The target is acyl carrier protein from Actinomycetes.

Target sequence: MNDQATQAVVGYLVEAITTRLENVDLPADPVTGDSAFEDLGLDSINLVELALLVERELRVVVTDAQLAEWGTVGAAGAHIAASVTDSSVVPQPANPGGAS

Starting binder: PSEEEILAREVEELYAEVMRLIEEKGSRASPETRRRIARAMRKYEEAKSRGNLENAFRALELAYEEIEAV

The predicted pose of the binder on its target:
């Protein structure tokens, strides 16, 4: 049950990282839940961007420090999913490389 | 003063210092540095408009670090 919400948030995070963040020089490997933010080359302002997207679209307040502390897309997804009290507002993840 | 009031004042003070530095030396920054500063300032405005003082302050710190190094 909670795994589905976590995977929806992870999918959202993957899509946001790959298509919505500015000045991101991602590695050739696909972004997955196992990806560490540090290994993706995300700088601190990328994490602020991601935090603001999460707050706006998922209604969960997070900070760049929390994202960095959680370390990976999957860990962030699990923590964010646990904070979502209304799962109906969680966007369904799109495939990586969707319209941008 | 509450923690929120202290942070709000610190946000305003850091904003003023960042803007002063941009006026002083922004024209000497590389195009890449100017883009990073502009992006950070836009994130500051977004966070501030939502009342997220921690992310607003953090965005200003990032802009400050960029312009200070110029």
């Amino acid at each position: 049950m909670n795994d589905q919400a976590t995977q929806a948030v992870v999918g959202y995070l993957v899509e946001a990282i790959t298509t919505r963040l500015e000045n991101v020089d991602l590695p050739a490997d696909p972004v997955t839940g196992d990806s560490a933010f540090e290994d993706l080359g995300l700088d601190s302002i990328n994490l602020v961007e991601l935090a603001l997207l999460v707050e706006r679209e998922l209604r969960v307040v997070v900070t760049d420090a929390q994202l960095a502390e959680w370390g990976t897309v999957g860990a962030a997804g699990a923590h964010i999913a646990a904070s979502v009290t209304d799962s109906s507002v969680v966007p369904q993840p799109a495939n990586p490389g969707g319209a941008s | 003063p509450s923690e929120e009031e202290i942070l709000a004042r610190e946000v305003e003070e850091l904003y003023a210092e960042v803007m002063r530095l941009i006026e002083e030396k922004g024209s000497r920054a590389s195009p890449e540095t100017r883009r990073r500063i502009a992006r950070a300032m836009r994130k500051y405005e977004e966070a501030k408009s939502r009342g997220n003082l921690e992310n607003a302050f953090r965005a200003l710190e990032l802009a400050y670090e960029e312009i200070e190094a110029v």

All structures and binding effects here are computed rather than measured, and they may be mistaken.

## Mutant 1: R58N

Binder R58, on helix 3, has no known partners, since the starting design has no reliable docked position. How does R58N alter the interaction?

The predicted interaction is diminished. The mutant also fails to dock convincingly, so no contact explains the drop.

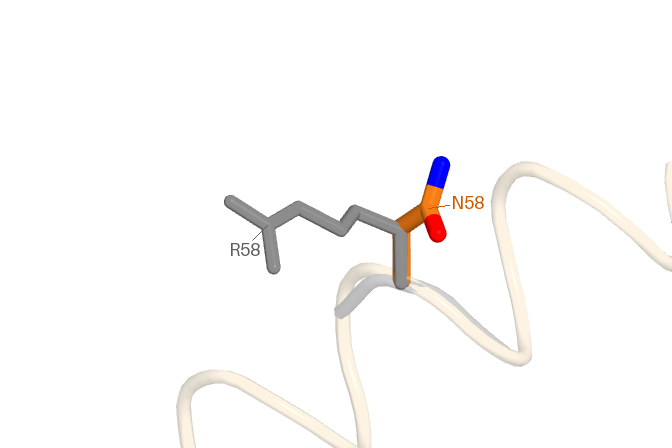
R58N with the old binder overlaid on the new pose, old side chain gray and new orange, and no target residue (blue in later close-ups) near enough to draw. Throughout, dashed lines are the polar contacts of just the one model drawn; the text follows the consensus of the predictions, so the two can differ.

## Mutant 2: R58Q

Does glutamine in place of the same arginine render the binder less effective?

Yes, less effective in the prediction. Docking stays uncertain. Both amides remove a positive charge, which may matter against this acidic target.

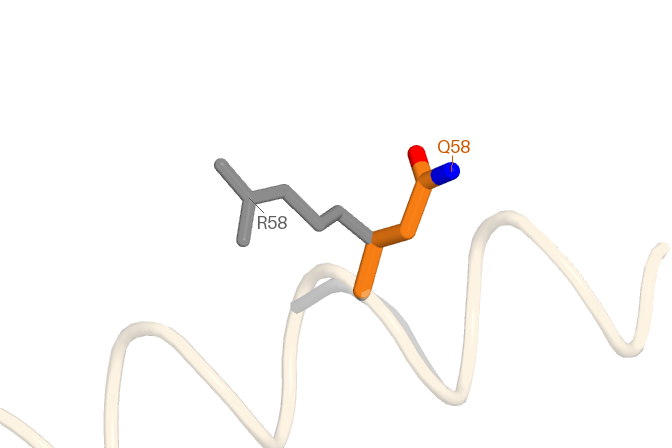
R58Q with the old binder overlaid on the new pose and no target residue nearby.

## Mutant 3: A40W+K43E+R58K

Binder A40 and K43 lie on helix 2 and, like R58, have no established contacts. How would A40W+K43E+R58K change the interaction?

It would be expected to weaken it. Placement remains unresolved, and no single swap can be blamed.

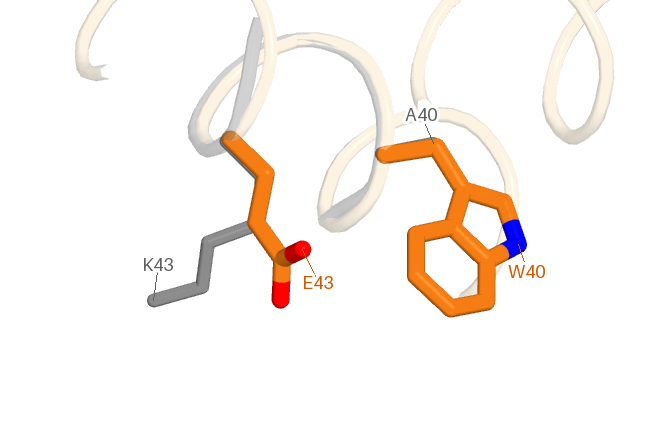
K43E and A40W with the old binder overlaid on the new pose and no target residue nearby.

## Mutant 4: R42D

Binder R42, on helix 2, also lacks a known partner. Does R42D give tighter, looser or the same binding?

About the same, as modelled. The aspartate makes no lasting contact with the target, and the swap is not kept.

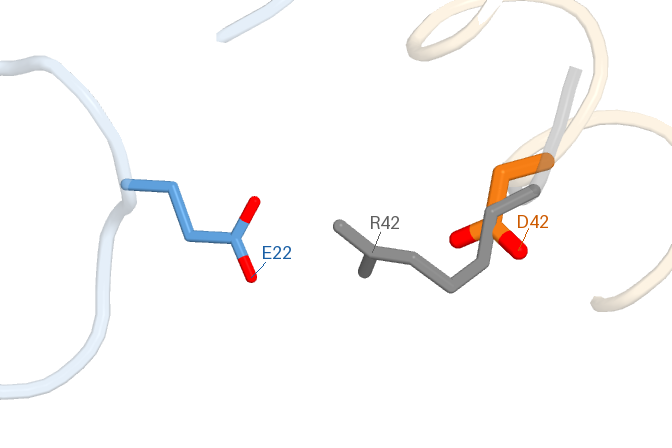
R42D beside target E22.

## Mutant 5: N55Q

Binder N55 sits on helix 3, its contacts undefined. Compared with the parent sequence, still the starting design, does N55Q improve binding?

No, predicted binding declines. The longer amide brings no dependable docking, leaving the cause unclear.

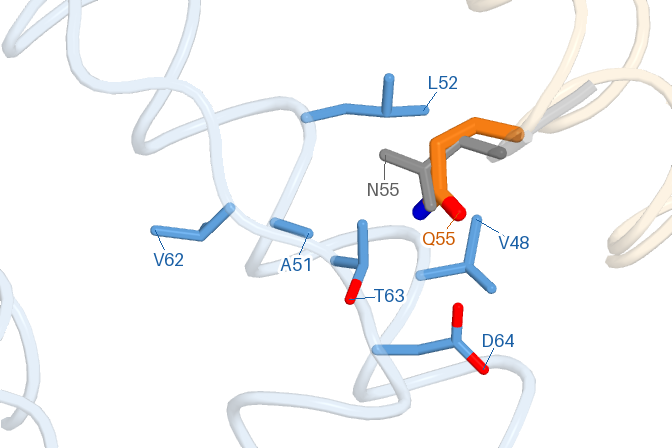
N55Q among target V48, A51, L52, V62, T63 and D64.

## Mutant 6: R39N

Binder R39, on helix 2, has no assigned partners either. What does R39N do to the interaction?

The computed interaction is diminished. A long cation becomes a short amide, but without a settled complex the loss cannot be traced to a contact.

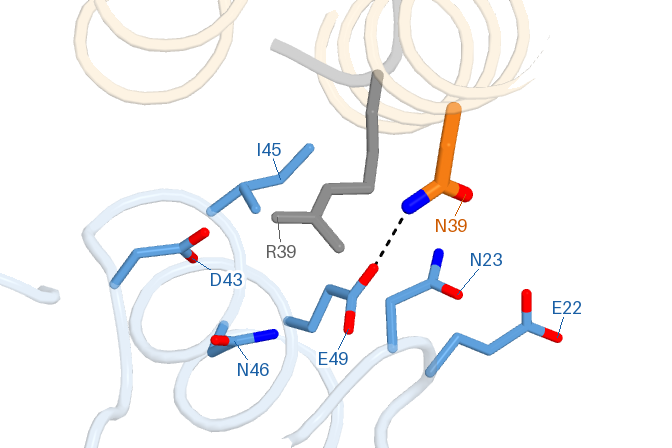
R39N near target E22, N23, D43, I45, N46 and E49.

## Mutant 7: R58Y

Does an aromatic ring in place of the still unplaced binder R58 make the binder less effective?

Yes, it is predicted to be less effective, and docking is again unresolved. Neither amide nor ring matches arginine, suggesting that its charge or reach is useful.

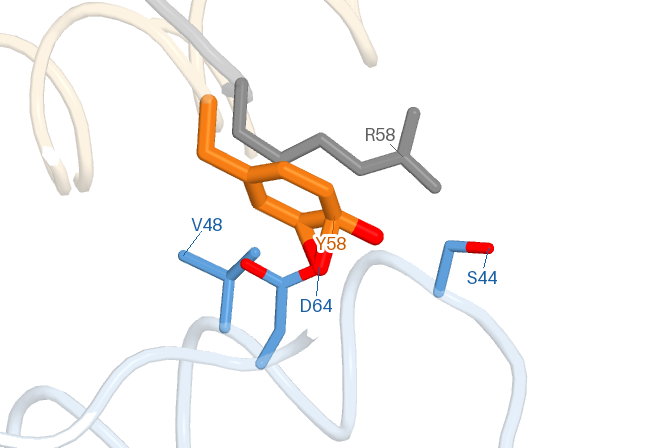
R58Y near target S44, V48 and D64.

## Mutant 8: K43L

Binder K43 has no defined contacts in the parent sequence. How would K43L change the interaction?

It would strengthen it, according to the prediction. The binder now docks, with L43 against target I45, V48, E49 and L52. Leucine probably anchors helix 2 on this largely nonpolar patch, where a charged side chain would be costly to bury. K43L joins the parent sequence.

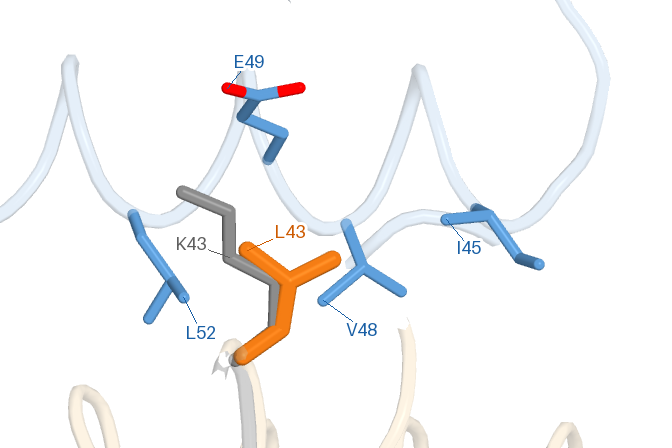
K43L against target I45, V48, E49 and L52.

## Mutant 9: R42I

In the new parent sequence, binder R42 forms a salt bridge with target E22. Is binding tighter, looser or the same with R42I?

Looser, as computed, and the docking becomes unreliable. Isoleucine cannot replace the charge pair. R42D may have been tolerated earlier because there was no settled interface to disrupt.

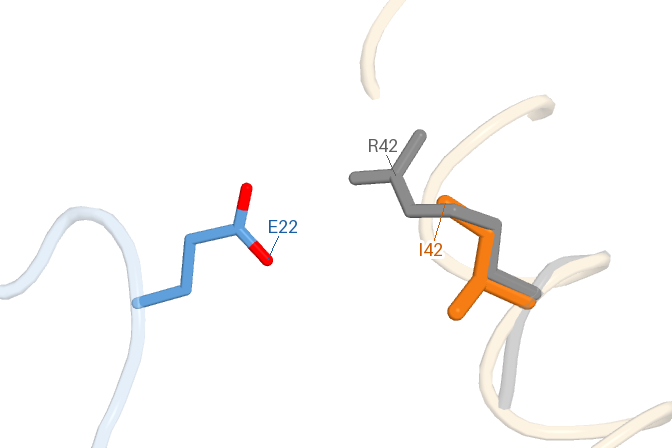
R42I overlaid on the earlier design's pose, beside target E22.

## Mutant 10: L62E

Binder L62, on helix 3, rests against target S44, I45 and V48. Does L62E improve on the parent sequence?

No, predicted binding is on a par. The glutamate still touches I45 but approaches the like charge of target D43. Elsewhere, binder R50, N52 and N55 gain contacts while R39 and L43 lose some, so the changes may cancel. Leucine stays.

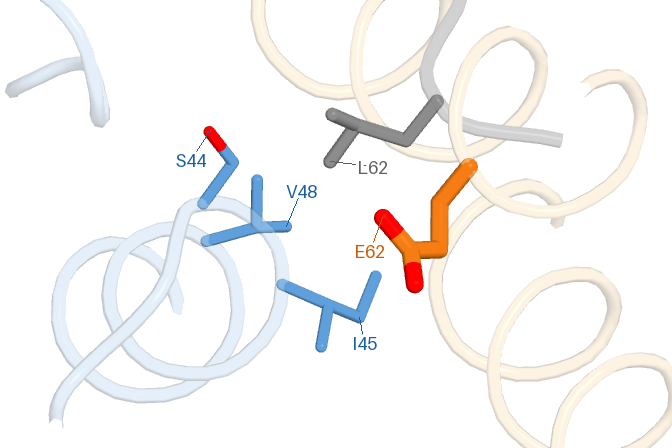
L62E beside target S44, I45 and V48.

## Mutant 11: S49A+E54M+N55H

Binder S49, on helix 2, has no persistent contact. On helix 3, E54 touches target T63, while N55 meets target L52 and hydrogen-bonds to the backbone of target V62. How does S49A+E54M+N55H alter the interaction?

It leaves the modelled interaction essentially unaltered. A49 stays out of contact and M54 still touches T63. H55 gives up the backbone bond but lies against target A51, L52 and E55, hydrogen-bonding to the last. This may be an even trade, though the individual effects are unknown. None is kept.

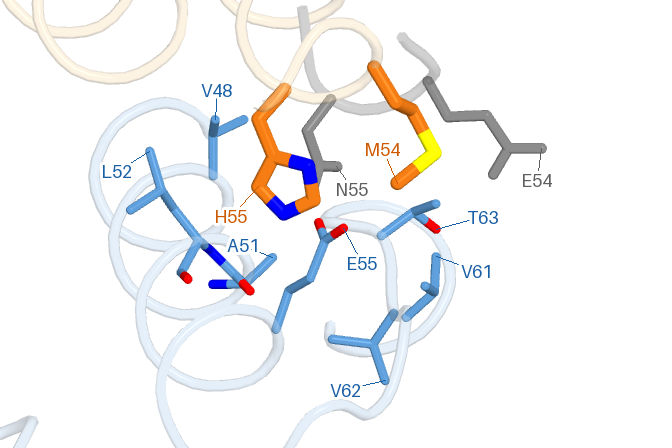
N55H and E54M near target V48, A51, L52, E55, V61, V62 and T63.

## Mutant 12: R39Q

Binder R39 now lies against target E22 and I45 and hydrogen-bonds to the E22 backbone. Does R39Q render the binder less effective?

No, it is predicted to be far more effective. Q39 keeps the backbone bond and the I45 contact and adds hydrogen bonds to target N23 and E49. An amide both donates and accepts hydrogen bonds, which likely suits this polar cluster. Asparagine may have been too short, although it was tried before L43 was present. R39Q is carried forward.

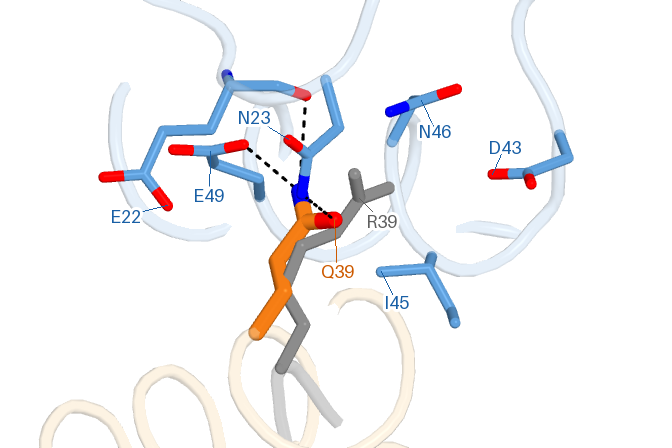
R39Q among target E22, N23, D43, I45, N46 and E49.

## Mutant 13: E54Q+E61Q+E68D

Binder E54 touches target T63, while E61 and E68, also on helix 3, make no regular contact. How would E54Q+E61Q+E68D change the interaction?

It would be expected to strengthen it. Q54 only grazes T63 and the other two remain out of contact, so direct contacts do not explain the gain. Shedding two negative charges may ease repulsion from the acidic target, but no swap can be credited alone. All three are kept.

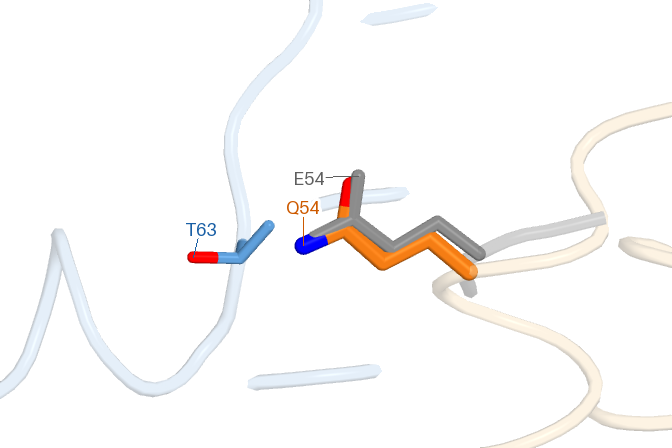
E54Q beside target T63.

## Mutant 14: N55T

Binder N55 still touches target L52 and bonds to the backbone of target V62. Is N55T tighter, looser or the same?

Tighter, in the prediction. T55 keeps the L52 contact and loses the hydrogen bond, so the contacts offer no clear explanation. Its compact, partly nonpolar side chain may fit beside leucine better than asparagine or the glutamine tried earlier. N55T enters the parent sequence.

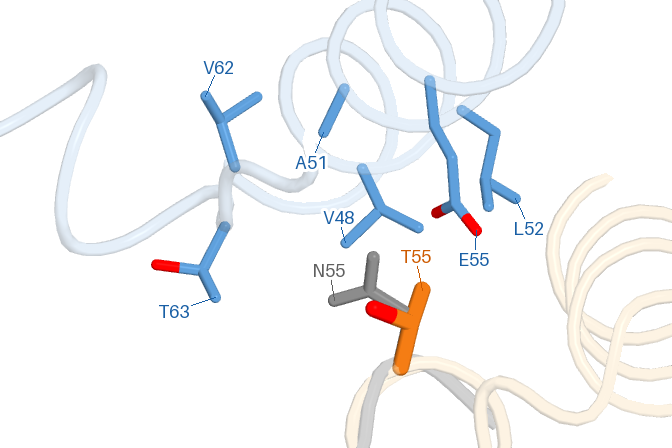
N55T among target V48, A51, L52, E55, V62 and T63.

## Mutant 15: E46D

Binder E46, on helix 2, leans on target L52 and forms a salt bridge with target R56. Does E46D improve on the parent sequence?

No, predicted binding declines sharply, and the binder no longer docks reliably. The charge is unchanged, so length is the likely issue: one carbon shorter, aspartate may be unable to cover L52 and reach R56. Glutamate stays.

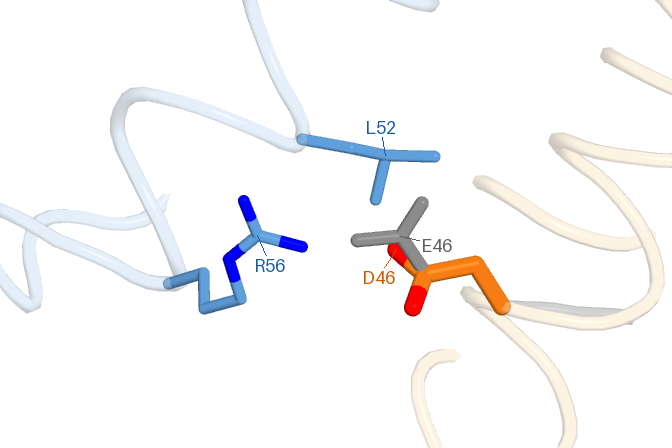
E46D overlaid on the earlier design's pose, near target L52 and R56.

## Mutant 16: E3L+A47V+L62N

Binder E3, on helix 1, has no lasting contact, A47 on helix 2 touches target L52, and L62 meets target S44 and I45. How does E3L+A47V+L62N alter the interaction?

The computed interaction is greatly diminished. L3 stays out of contact, V47 merely brushes target V48, and N62 hydrogen-bonds to S44 while touching I45. Despite some new contacts elsewhere, binder L43 loses target L52, Q39 loses its packing against target E22, and N52 loses a hydrogen bond to target E55. Since position 62 tolerated polar glutamate, crowding by valine is a plausible cause, but it is not isolated. The swaps are dropped.

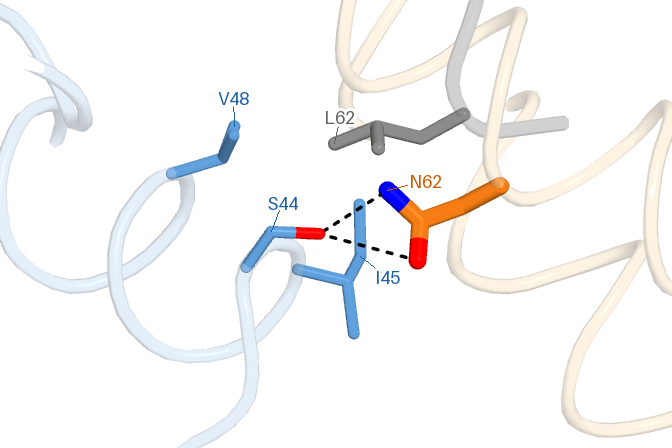
L62N beside target S44, I45 and V48.

## What the predictions favor

The best design is mutant 14, carrying R39Q+K43L+E54Q+N55T+E61Q+E68D. It docks confidently and is predicted to bind far better than the start.

Final binder: PSEEEILAREVEELYAEVMRLIEEKGSRASPETRRRIAQAMRLYEEAKSRGNLQTAFRALQLAYEEIDAV

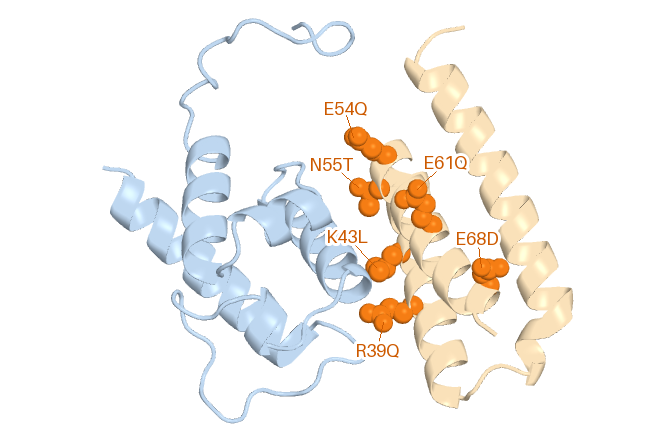
The final complex, with the target pale blue, the binder pale orange and side chains that differ from the start as orange spheres.

The predictions favor nonpolar cover for target I45, V48 and L52. Binder L43 is central, flanked by small A47, compact T55 and L62, which tolerates glutamate without gain.

Around that patch, they favor polar side chains with enough reach. Binder Q39 hydrogen-bonds to target E22, N23 and E49, and E46 pairs with target R56. Binder R36 and R58 form salt bridges with target D43 and D64, while binder R50 rests on target R56 and binder N52 bonds to target E55. Less negative charge on helix 3 may also help.

They argue against lysine at binder position 43, a shorter acid at 46, isoleucine at 42, neutral replacements for R58 (tested only before docking settled) and, more tentatively, extra bulk at 47.